# Side-chain substitutions in a nanobody against UPF0301 protein EFL95_06340

The target is UPF0301 protein EFL95_06340 from Actinomycetes, or possibly one domain of it.

Target sequence: MEPVAGSLLVAAPTLADPNFARTIVLLLDAGNDGALGVVLNRPTELAVSSVLEPWAEVVSGPDVLFQGGPVETDSALAVADVAESWAEGEEPVGWRRVFASTGLVDLDAPVELLAPAFSSLRIFAGYAGWSAGQLEDEIAEGAWYVVPAEAGDPFLDDPSGLWSTVLRRQGGQLAMLATMPAEPGLN

Starting nanobody, numbered sequentially along the chain: EVQLVESGGGVVQPGGSLRLSCAASGFPVRFFSMHWVRQAPGKGPEWVSSIQGFDTDTLYADSVKGRFTISRDNSKNTLYLQMNSLRPEDTALYYCARTKYLGFERSRDPSSFGYSSQGTLVTVSS

The predicted pose of the binder on its target:
């Protein structure tokens, strides 16, 4: 599968980089100039209320920032799912579609104007980035599997099982990887 | 470290043209909304133009529509403002700014932008 916005990168069991081991990355953009995404399954202990207070009661649980990746960890970005009635028509104000009903959120807008449209919301500190050709090389080396995202993937209350769940739903050889012990790739 | 370094200011006659550049480092300009802002002597900051993150959508203040063009070159990580048909009222300190958050935003309030350059003076006079 070619990596595009709305794809998931599934870290291969052998990927040992501490920033990415056992991670699922949602690609927000991918093209000739590189790619950008957010790690979905690394919640932090940093409460949303301590950094982005107006958003604290709107985010999906848990109400902490998630570590989106190692780049610009003092900056934030947000992803939200909109109710299907909104997804059938025009995009709500302050939201831009990435794939299906999931899109980027304008964090500078007043939360009261945006929140009624969102069914789910996650805020990330930092992001993952790839320069031109870099992601393609890492895929060719077997570091990442590329699979489609499903609605809800970014918004789990407990994302600790996401890596296994994504692999299992693919079937075949990828589903077999999900049964490997928690220590595969231990060097 | 986010840095924005602008250049291209100077003195030009009415009706002339200038091209401003804003070289960015520490972040990819492609993924952030970027803005040009100007401040005339004795006045507050005035939003001039924006280009959205993840997109090519552009916005312009009414006072510059049709005369100014914002663009960016992702391979050089540089934002531009092409200013044509310059008028004396365009005289100002021009600076570029990046939003606080990654992605898109439609704010036109310069006080809400997270990072800005120092500015380059454009003087339009005969």
């Amino acid at each position: 599968m070619e990596p595009v916005a709305g794809s998931l990168l599934v870290a291969a069991p052998t990927l040992a980089d501490p920033n990415f081991a056992r991670t699922i990355v949602l690609l927000l953009d991918a093209g000739n100039d590189g790619a950008l995404g957010v790690v979905l399954n690394r919640p932090t202990e940093l409460a949303v209320s301590s950094v982005l207070e107006p958003w604290a009661e709107v985010v999906s649980g848990p109400d902490v920032l998630f570590q989106g990746g190692p780049v610009e960890t003092d900056s934030a970005l947000a992803v939200a799912d909109v109710a299907e009635s909104w997804a059938e028509g025009e995009e709500p104000v302050g939201w831009r579609r990435v794939f299906a009903s999931t899109g980027l959120v304008d964090l500078d807008a007043p939360v009261e104007l945006l929140a009624p449209a969102f069914s789910s919301l996650r805020i990330f500190a930092g992001y993952a980035g790839w320069s031109a050709g870099q992601l393609e090389d890492e895929i060719a080396e077997g570091a990442w599997y590329v699979v489609p995202a499903e609605a809800g993937d970014p918004f789990l209350d407990d994302p600790s099982g996401l890596w296994s769940t994504v692999l299992r739903r693919q079937g075949g050889q990828l589903a077999m990887l999900a049964t490997m012990p928690a220590e595969p790739g231990l060097n | 470290e986010v840095q924005l370094v602008e250049s291209g200011g100077g003195v030009v006659q009415p009706g002339g043209s200038l091209r401003l550049s804003c070289a960015a480092s520490g972040f990819p300009v492609r993924f952030f909304s970027m803005h040009w802002v100007r401040q005339a002597p004795g006045k507050g900051p005035e939003w001039v133009s924006s280009i959205q993150g993840f997109d090519t959508d552009t916005l312009y203040a009414d006072s510059v529509k049709g005369r100014f063009t914002i663009s960016r070159d992702n391979s050089k990580n540089t934002l531009y403002l092409q200013m044509n048909s310059l008028r004396p009222e365009d005289t100002a300190l021009y600076y570029c700014a990046r939003t606080k958050y990654l992605g898109f935003e439609r704010s036109r309030d310069p006080s809400s932008f997270g990072y800005s350059s120092q500015g380059t003076l454009v003087t339009v006079s005969s």

None of these binders has been made or assayed, so all structures and binding effects are predictions.

## Round 1: F31L and Y101W

Binder Phe31 rests against target Asp29 and Leu36, and binder Tyr101 against target Ala76, Leu107 and Asp108. What happens when the first shrinks to leucine and the second grows to tryptophan?

Result: The pair is expected to reduce affinity, so the starting design remains the reference, the best so far. The variant cannot be placed reliably on the target, leaving no contacts to explain why.

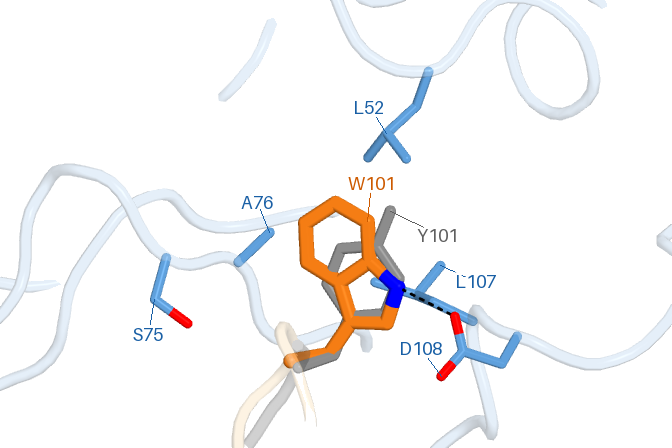
Y101W near target Ala76, Leu107 and Asp108, with the old side chain gray, the new one orange and target residues blue. Only one of the repeated predictions is pictured each time, with dashes for its possible hydrogen bonds; the text follows the consensus of the predictions, so the two can differ.

## Round 2: D55Y

Binder Asp55 forms a salt bridge with target Arg96. Can an aromatic ring stand in for the charge?

Result: The substitution is predicted to be tolerated, without displacing the reference. Tyr55 lies against Arg96, perhaps offsetting the loss of both the bridge and binder Gly53's backbone hydrogen bond to that arginine.

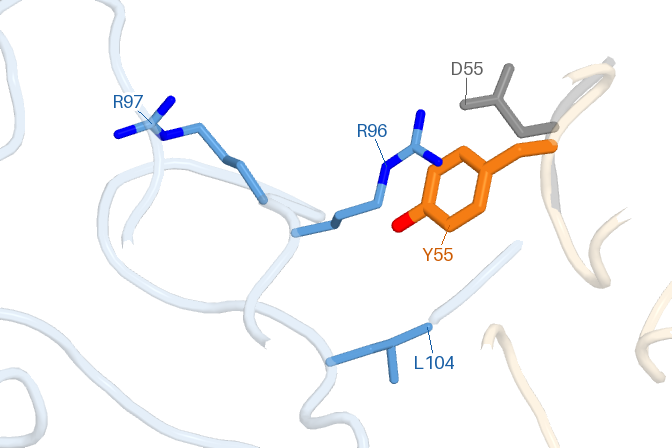
D55Y beside target Arg96, Arg97 and Leu104.

## Round 3: F31Y

The ring of binder Phe31 meets target Asp29 and Leu36. What does adding a hydroxyl do?

Result: It is expected to enhance affinity, and Tyr31 enters the reference. Tyrosine keeps both contacts and hydrogen-bonds to Asp29, probably suiting a patch that is part acidic and part nonpolar. Binder Gln52 also gains a hydrogen bond to target Arg96.

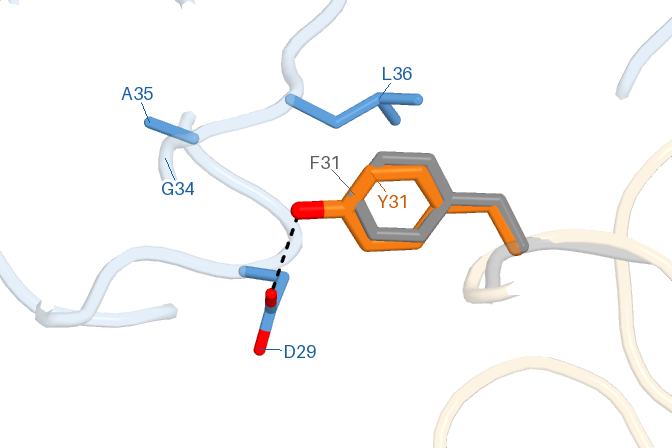
F31Y with target Asp29, Gly34, Ala35 and Leu36.

## Round 4: D57S and F104H

Binder Asp57 pairs with target Arg96, while binder Phe104 covers target Gly94 to Arg96 and Leu104 to Asp106. How do serine and histidine fare in their places?

Result: Predicted affinity hardly moves, and the reference stands. Ser57 has no lasting contact, His104 keeps only Arg96, and binder Gln52 loses its hydrogen bond. Binder Leu102 now reaches target Leu104, but the contacts do not explain why so much loss is tolerated.

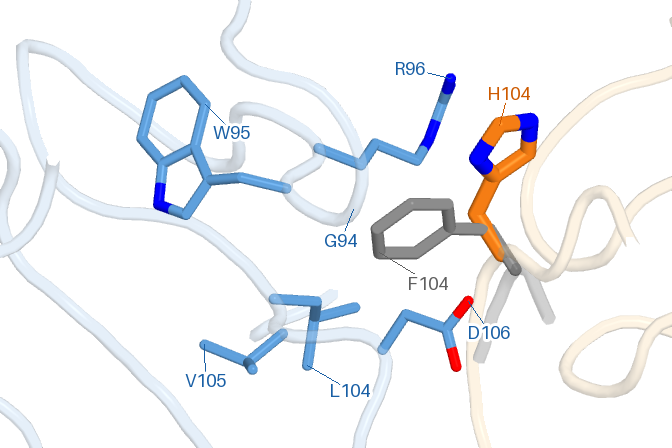
F104H among target Trp95, Arg96, Leu104 and Asp106.

## Round 5: R30P

Binder Arg30 makes a salt bridge to target Asp29. What follows if proline takes over?

Result: The substitution is computed to be unfavorable and is dropped. Pro30 makes no stable contact with the target. The missing charge pair is a likely cause, though proline may also constrain the loop.

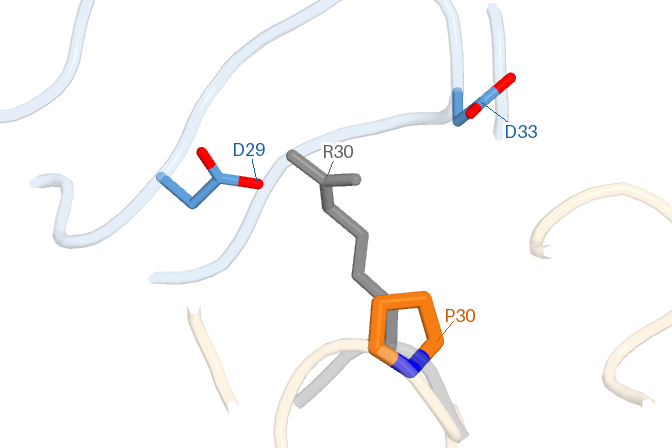
R30P near target Asp29 and Asp33.

## Round 6: Y31F and Y101F

Binder Tyr31 hydrogen-bonds to target Asp29 and touches Leu36; binder Tyr101 contacts target Leu52, Ala76, Leu107 and Asp108. Does removing both hydroxyls matter?

Result: The pair is predicted to be damaging, so the reference is unchanged. Phe31 keeps its packing without the hydrogen bond, and Phe101 retains only Asp108. Undoing round 3 plausibly contributes, while the share of Y101F is unknown.

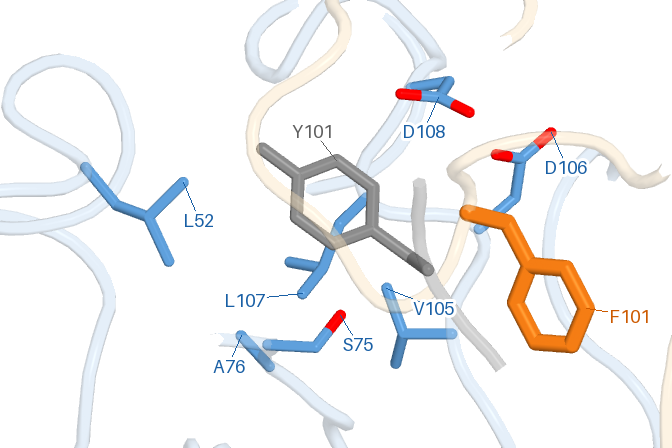
Y101F with target Leu52, Ala76, Leu107 and Asp108.

## Round 7: F27P

Binder Phe27 only grazes target Glu72. How does proline do at this peripheral site?

Result: It is expected to reduce affinity and is not kept. Pro27 sits against Glu72, while binder Glu105 loses contact with target Asp108. These shifts explain little; the phenyl ring may help shape the binder's own loop.

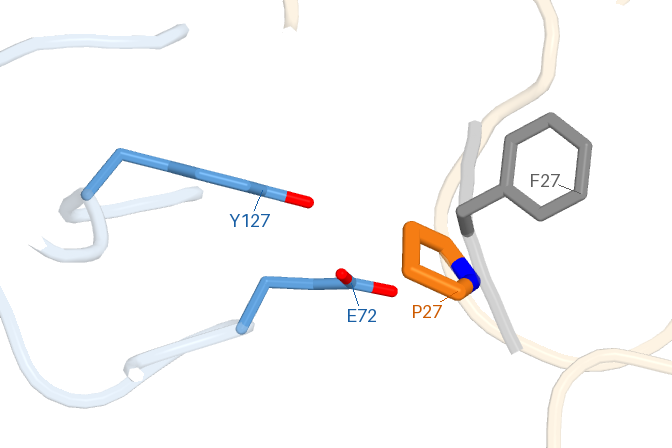
F27P near target Glu72 and Tyr127.

## Round 8: Y101H and L102I

Binder Tyr101 touches target Leu52, Ala76, Leu107 and Asp108, and binder Leu102 lies on target Leu36, Leu77 and Tyr127. What comes of a smaller ring beside a differently branched chain?

Result: Together they are predicted to be advantageous, and both join the reference. His101 hydrogen-bonds to the backbone of Ala76 and touches Ala76 and Leu107. Ile102 keeps leucine's partners and adds a backbone-to-backbone hydrogen bond with Ala76. Closer pairing with this target strand may outweigh the lost bond from binder Gln52 to target Arg96, though neither substitution can be credited alone.

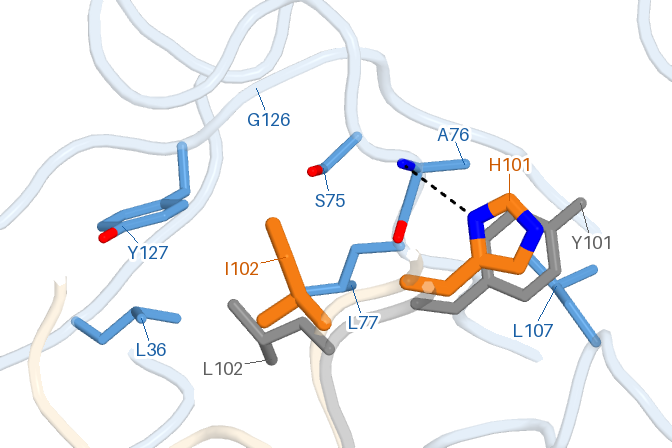
Y101H and L102I with target Leu36, Ala76, Leu77, Leu107 and Tyr127.

## Round 9: E105W

Binder Glu105 lies against target Asp106 and Asp108, which share its negative charge. What does a large, neutral tryptophan change?

Result: The computed effect is neutral, and the reference keeps Glu105. Trp105 touches Asp108, but binder His101 loses target Leu107, and binder Ile102 loses its bond to target Ala76. The backbone bond to target Ser75 passes from binder Lys100 to Ile102. Disturbing the loop may cancel any relief from repulsion.

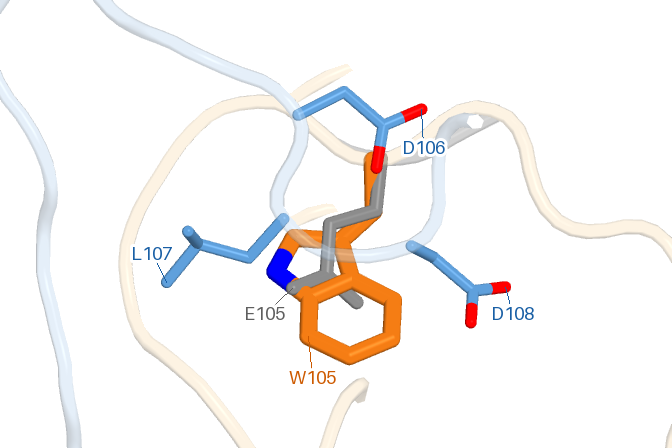
E105W beside target Asp106, Leu107 and Asp108.

## Round 10: E105S

With binder Glu105 still facing target Asp106 and Asp108, what about a small, neutral serine?

Result: This is expected to enhance affinity greatly, and the variant becomes the reference. Ser105 hydrogen-bonds to Asp108. Binder Phe32 gains contact with target Glu72, and binder Ile102 with target Ala76 and Gly126. Serine probably replaces repulsion with a hydrogen bond while avoiding tryptophan's bulk.

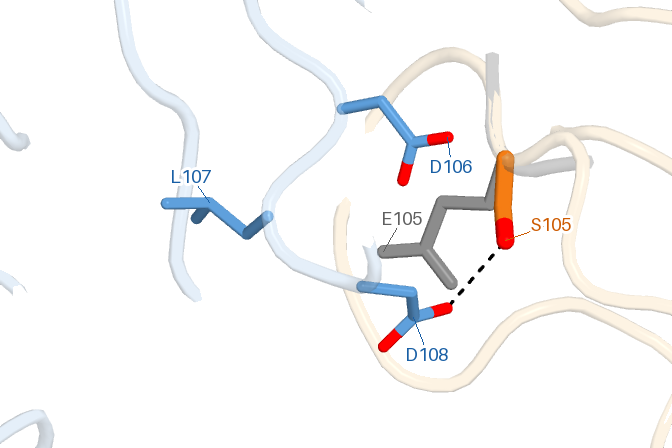
E105S beside target Asp106, Leu107 and Asp108.

## Round 11: R98Y

Binder Arg98 forms a salt bridge with target Glu72. Can tyrosine serve here?

Result: The substitution is computed to be strongly unfavorable, and Arg98 stays. Tyr98 finds no steady partner, binder Phe32 leaves Glu72, and binder His101 no longer rests on target Ala76. The bridge may therefore hold neighboring contacts in place.

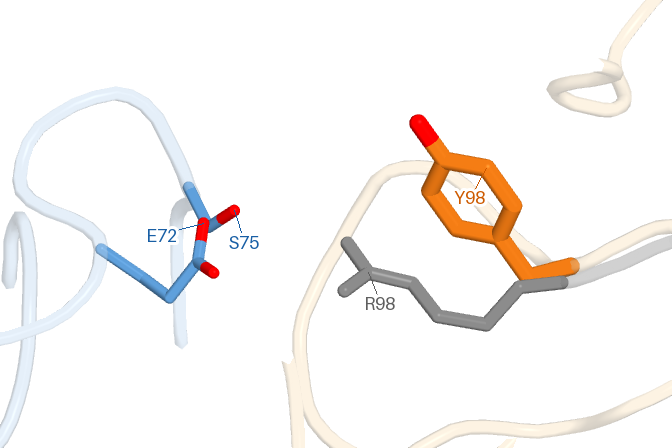
R98Y near target Glu72 and Ser75.

## Round 12: Y31K

Binder Tyr31 hydrogen-bonds to target Asp29 and lies across Asp29, Ala35 and Leu36. How does a positive charge compare?

Result: Lysine is predicted to be damaging and is set aside. It forms a salt bridge with Asp29 and touches Leu36, but Ala35 is lost, as is binder Phe54's contact with target Leu28. Charge pairing apparently cannot replace the ring's broad fit.

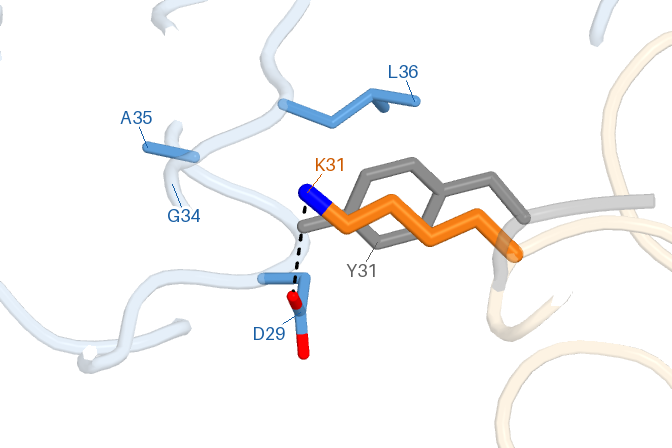
Y31K with target Asp29, Gly34, Ala35 and Leu36.

## Round 13: T99A

Binder Thr99 just brushes target Asp108. Does trimming it to alanine make a difference?

Result: Little change in affinity is predicted, and the reference holds. Ala99 has no persistent target contact. Binder Arg98 gains a hydrogen bond to target Ser75, while binder Arg106 approaches the like-charged target Arg96, effects that may balance.

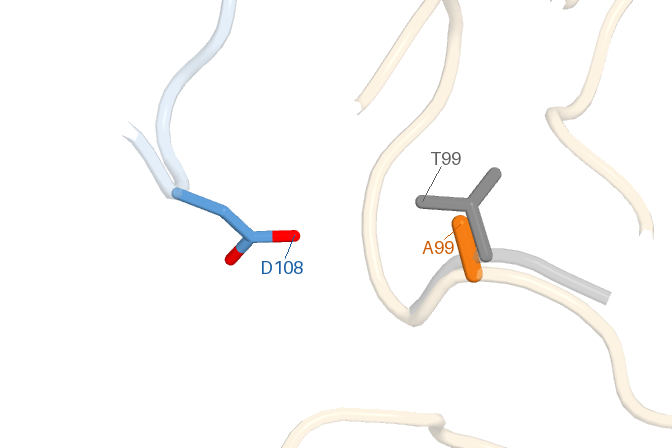
T99A near target Asp108.

## Round 14: Y31D and F54Y

Binder Tyr31 bonds to target Asp29 and covers Ala35 and Leu36; binder Phe54 nestles among target Leu28, Asp29, Leu36 and Leu104. What happens when both become more polar?

Result: The pair is expected to reduce affinity sharply, and neither is kept. Asp31 touches Leu36 and hydrogen-bonds to target Tyr127 but leaves Asp29, while Tyr54 loses Leu28 and Leu104. Binder His101 and Ser107 lose their packing against target Ala76 and Asp108, respectively. Repulsion from Asp29 and a hydroxyl among leucines are both plausible causes, inseparable here.

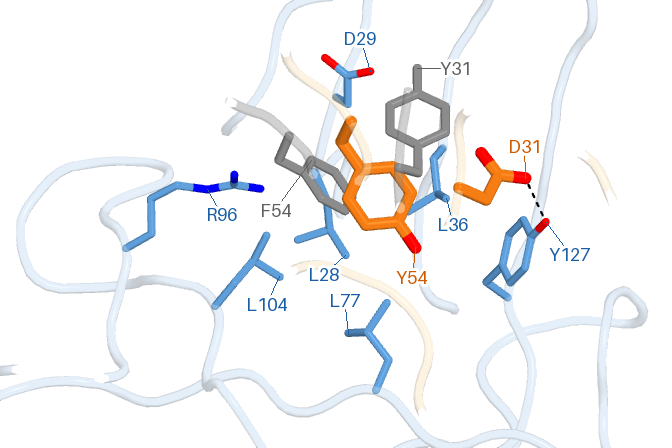
Y31D and F54Y among target Leu28, Asp29, Leu36, Leu104 and Tyr127.

## Round 15: S105T

Binder Ser105 hydrogen-bonds to target Asp108. What does threonine's extra methyl group do?

Result: Threonine is predicted to be tolerated, with serine remaining in the reference. Thr105 touches Asp108 and bonds to target Asp106 instead. Binder Gly53 gains a backbone bond to target Arg96, while binder Ser107 loses Asp108. Either small hydroxyl side chain seems to suit this acidic loop.

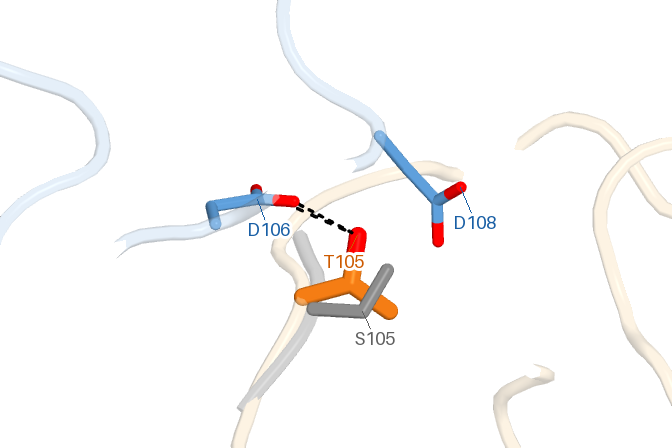
S105T with target Asp106 and Asp108.

## The design with F31Y, Y101H, L102I and E105S

The best design overall is that of round 10, whose accumulated substitutions are expected to enhance affinity greatly over the start. Its interface is modelled with confidence.

Final sequence: EVQLVESGGGVVQPGGSLRLSCAASGFPVRYFSMHWVRQAPGKGPEWVSSIQGFDTDTLYADSVKGRFTISRDNSKNTLYLQMNSLRPEDTALYYCARTKHIGFSRSRDPSSFGYSSQGTLVTVSS

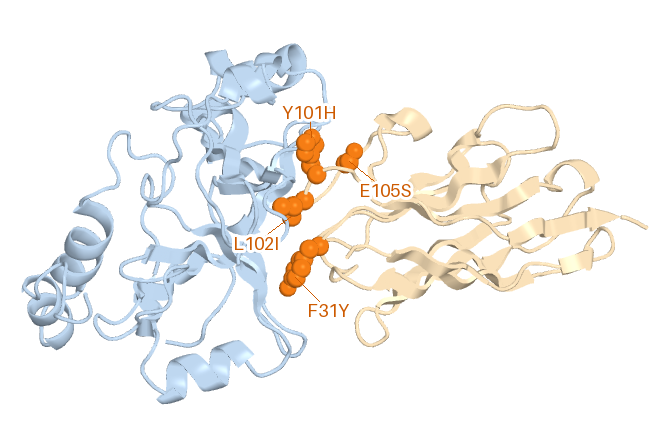
The whole final complex, with the target pale blue, the binder pale orange and side chains that differ from the start as orange spheres.

What does this target want from a binder? On the target strands bearing Asp29 and Leu36, the predictions favor binder Tyr31, a ring that also donates a hydrogen bond, beside the nonpolar Phe54. Along target Ala76 and Leu77, they favor binder His101 and Ile102 together, combining nonpolar contact with backbone pairing.

The target's acidic sites call for different answers. The predictions favor binder Arg30 opposite target Asp29 and Asp33, and especially binder Arg98 opposite target Glu72. Beside target Asp106 and Asp108, they favor a small hydroxyl side chain at binder position 105. Binder positions 55, 57 and 104, around target Arg96, appear more forgiving.

The predictions argue against glutamate or a bulky ring at binder position 105, proline at 27 or 30, and giving up the tyrosine at 31 or the arginine at 98.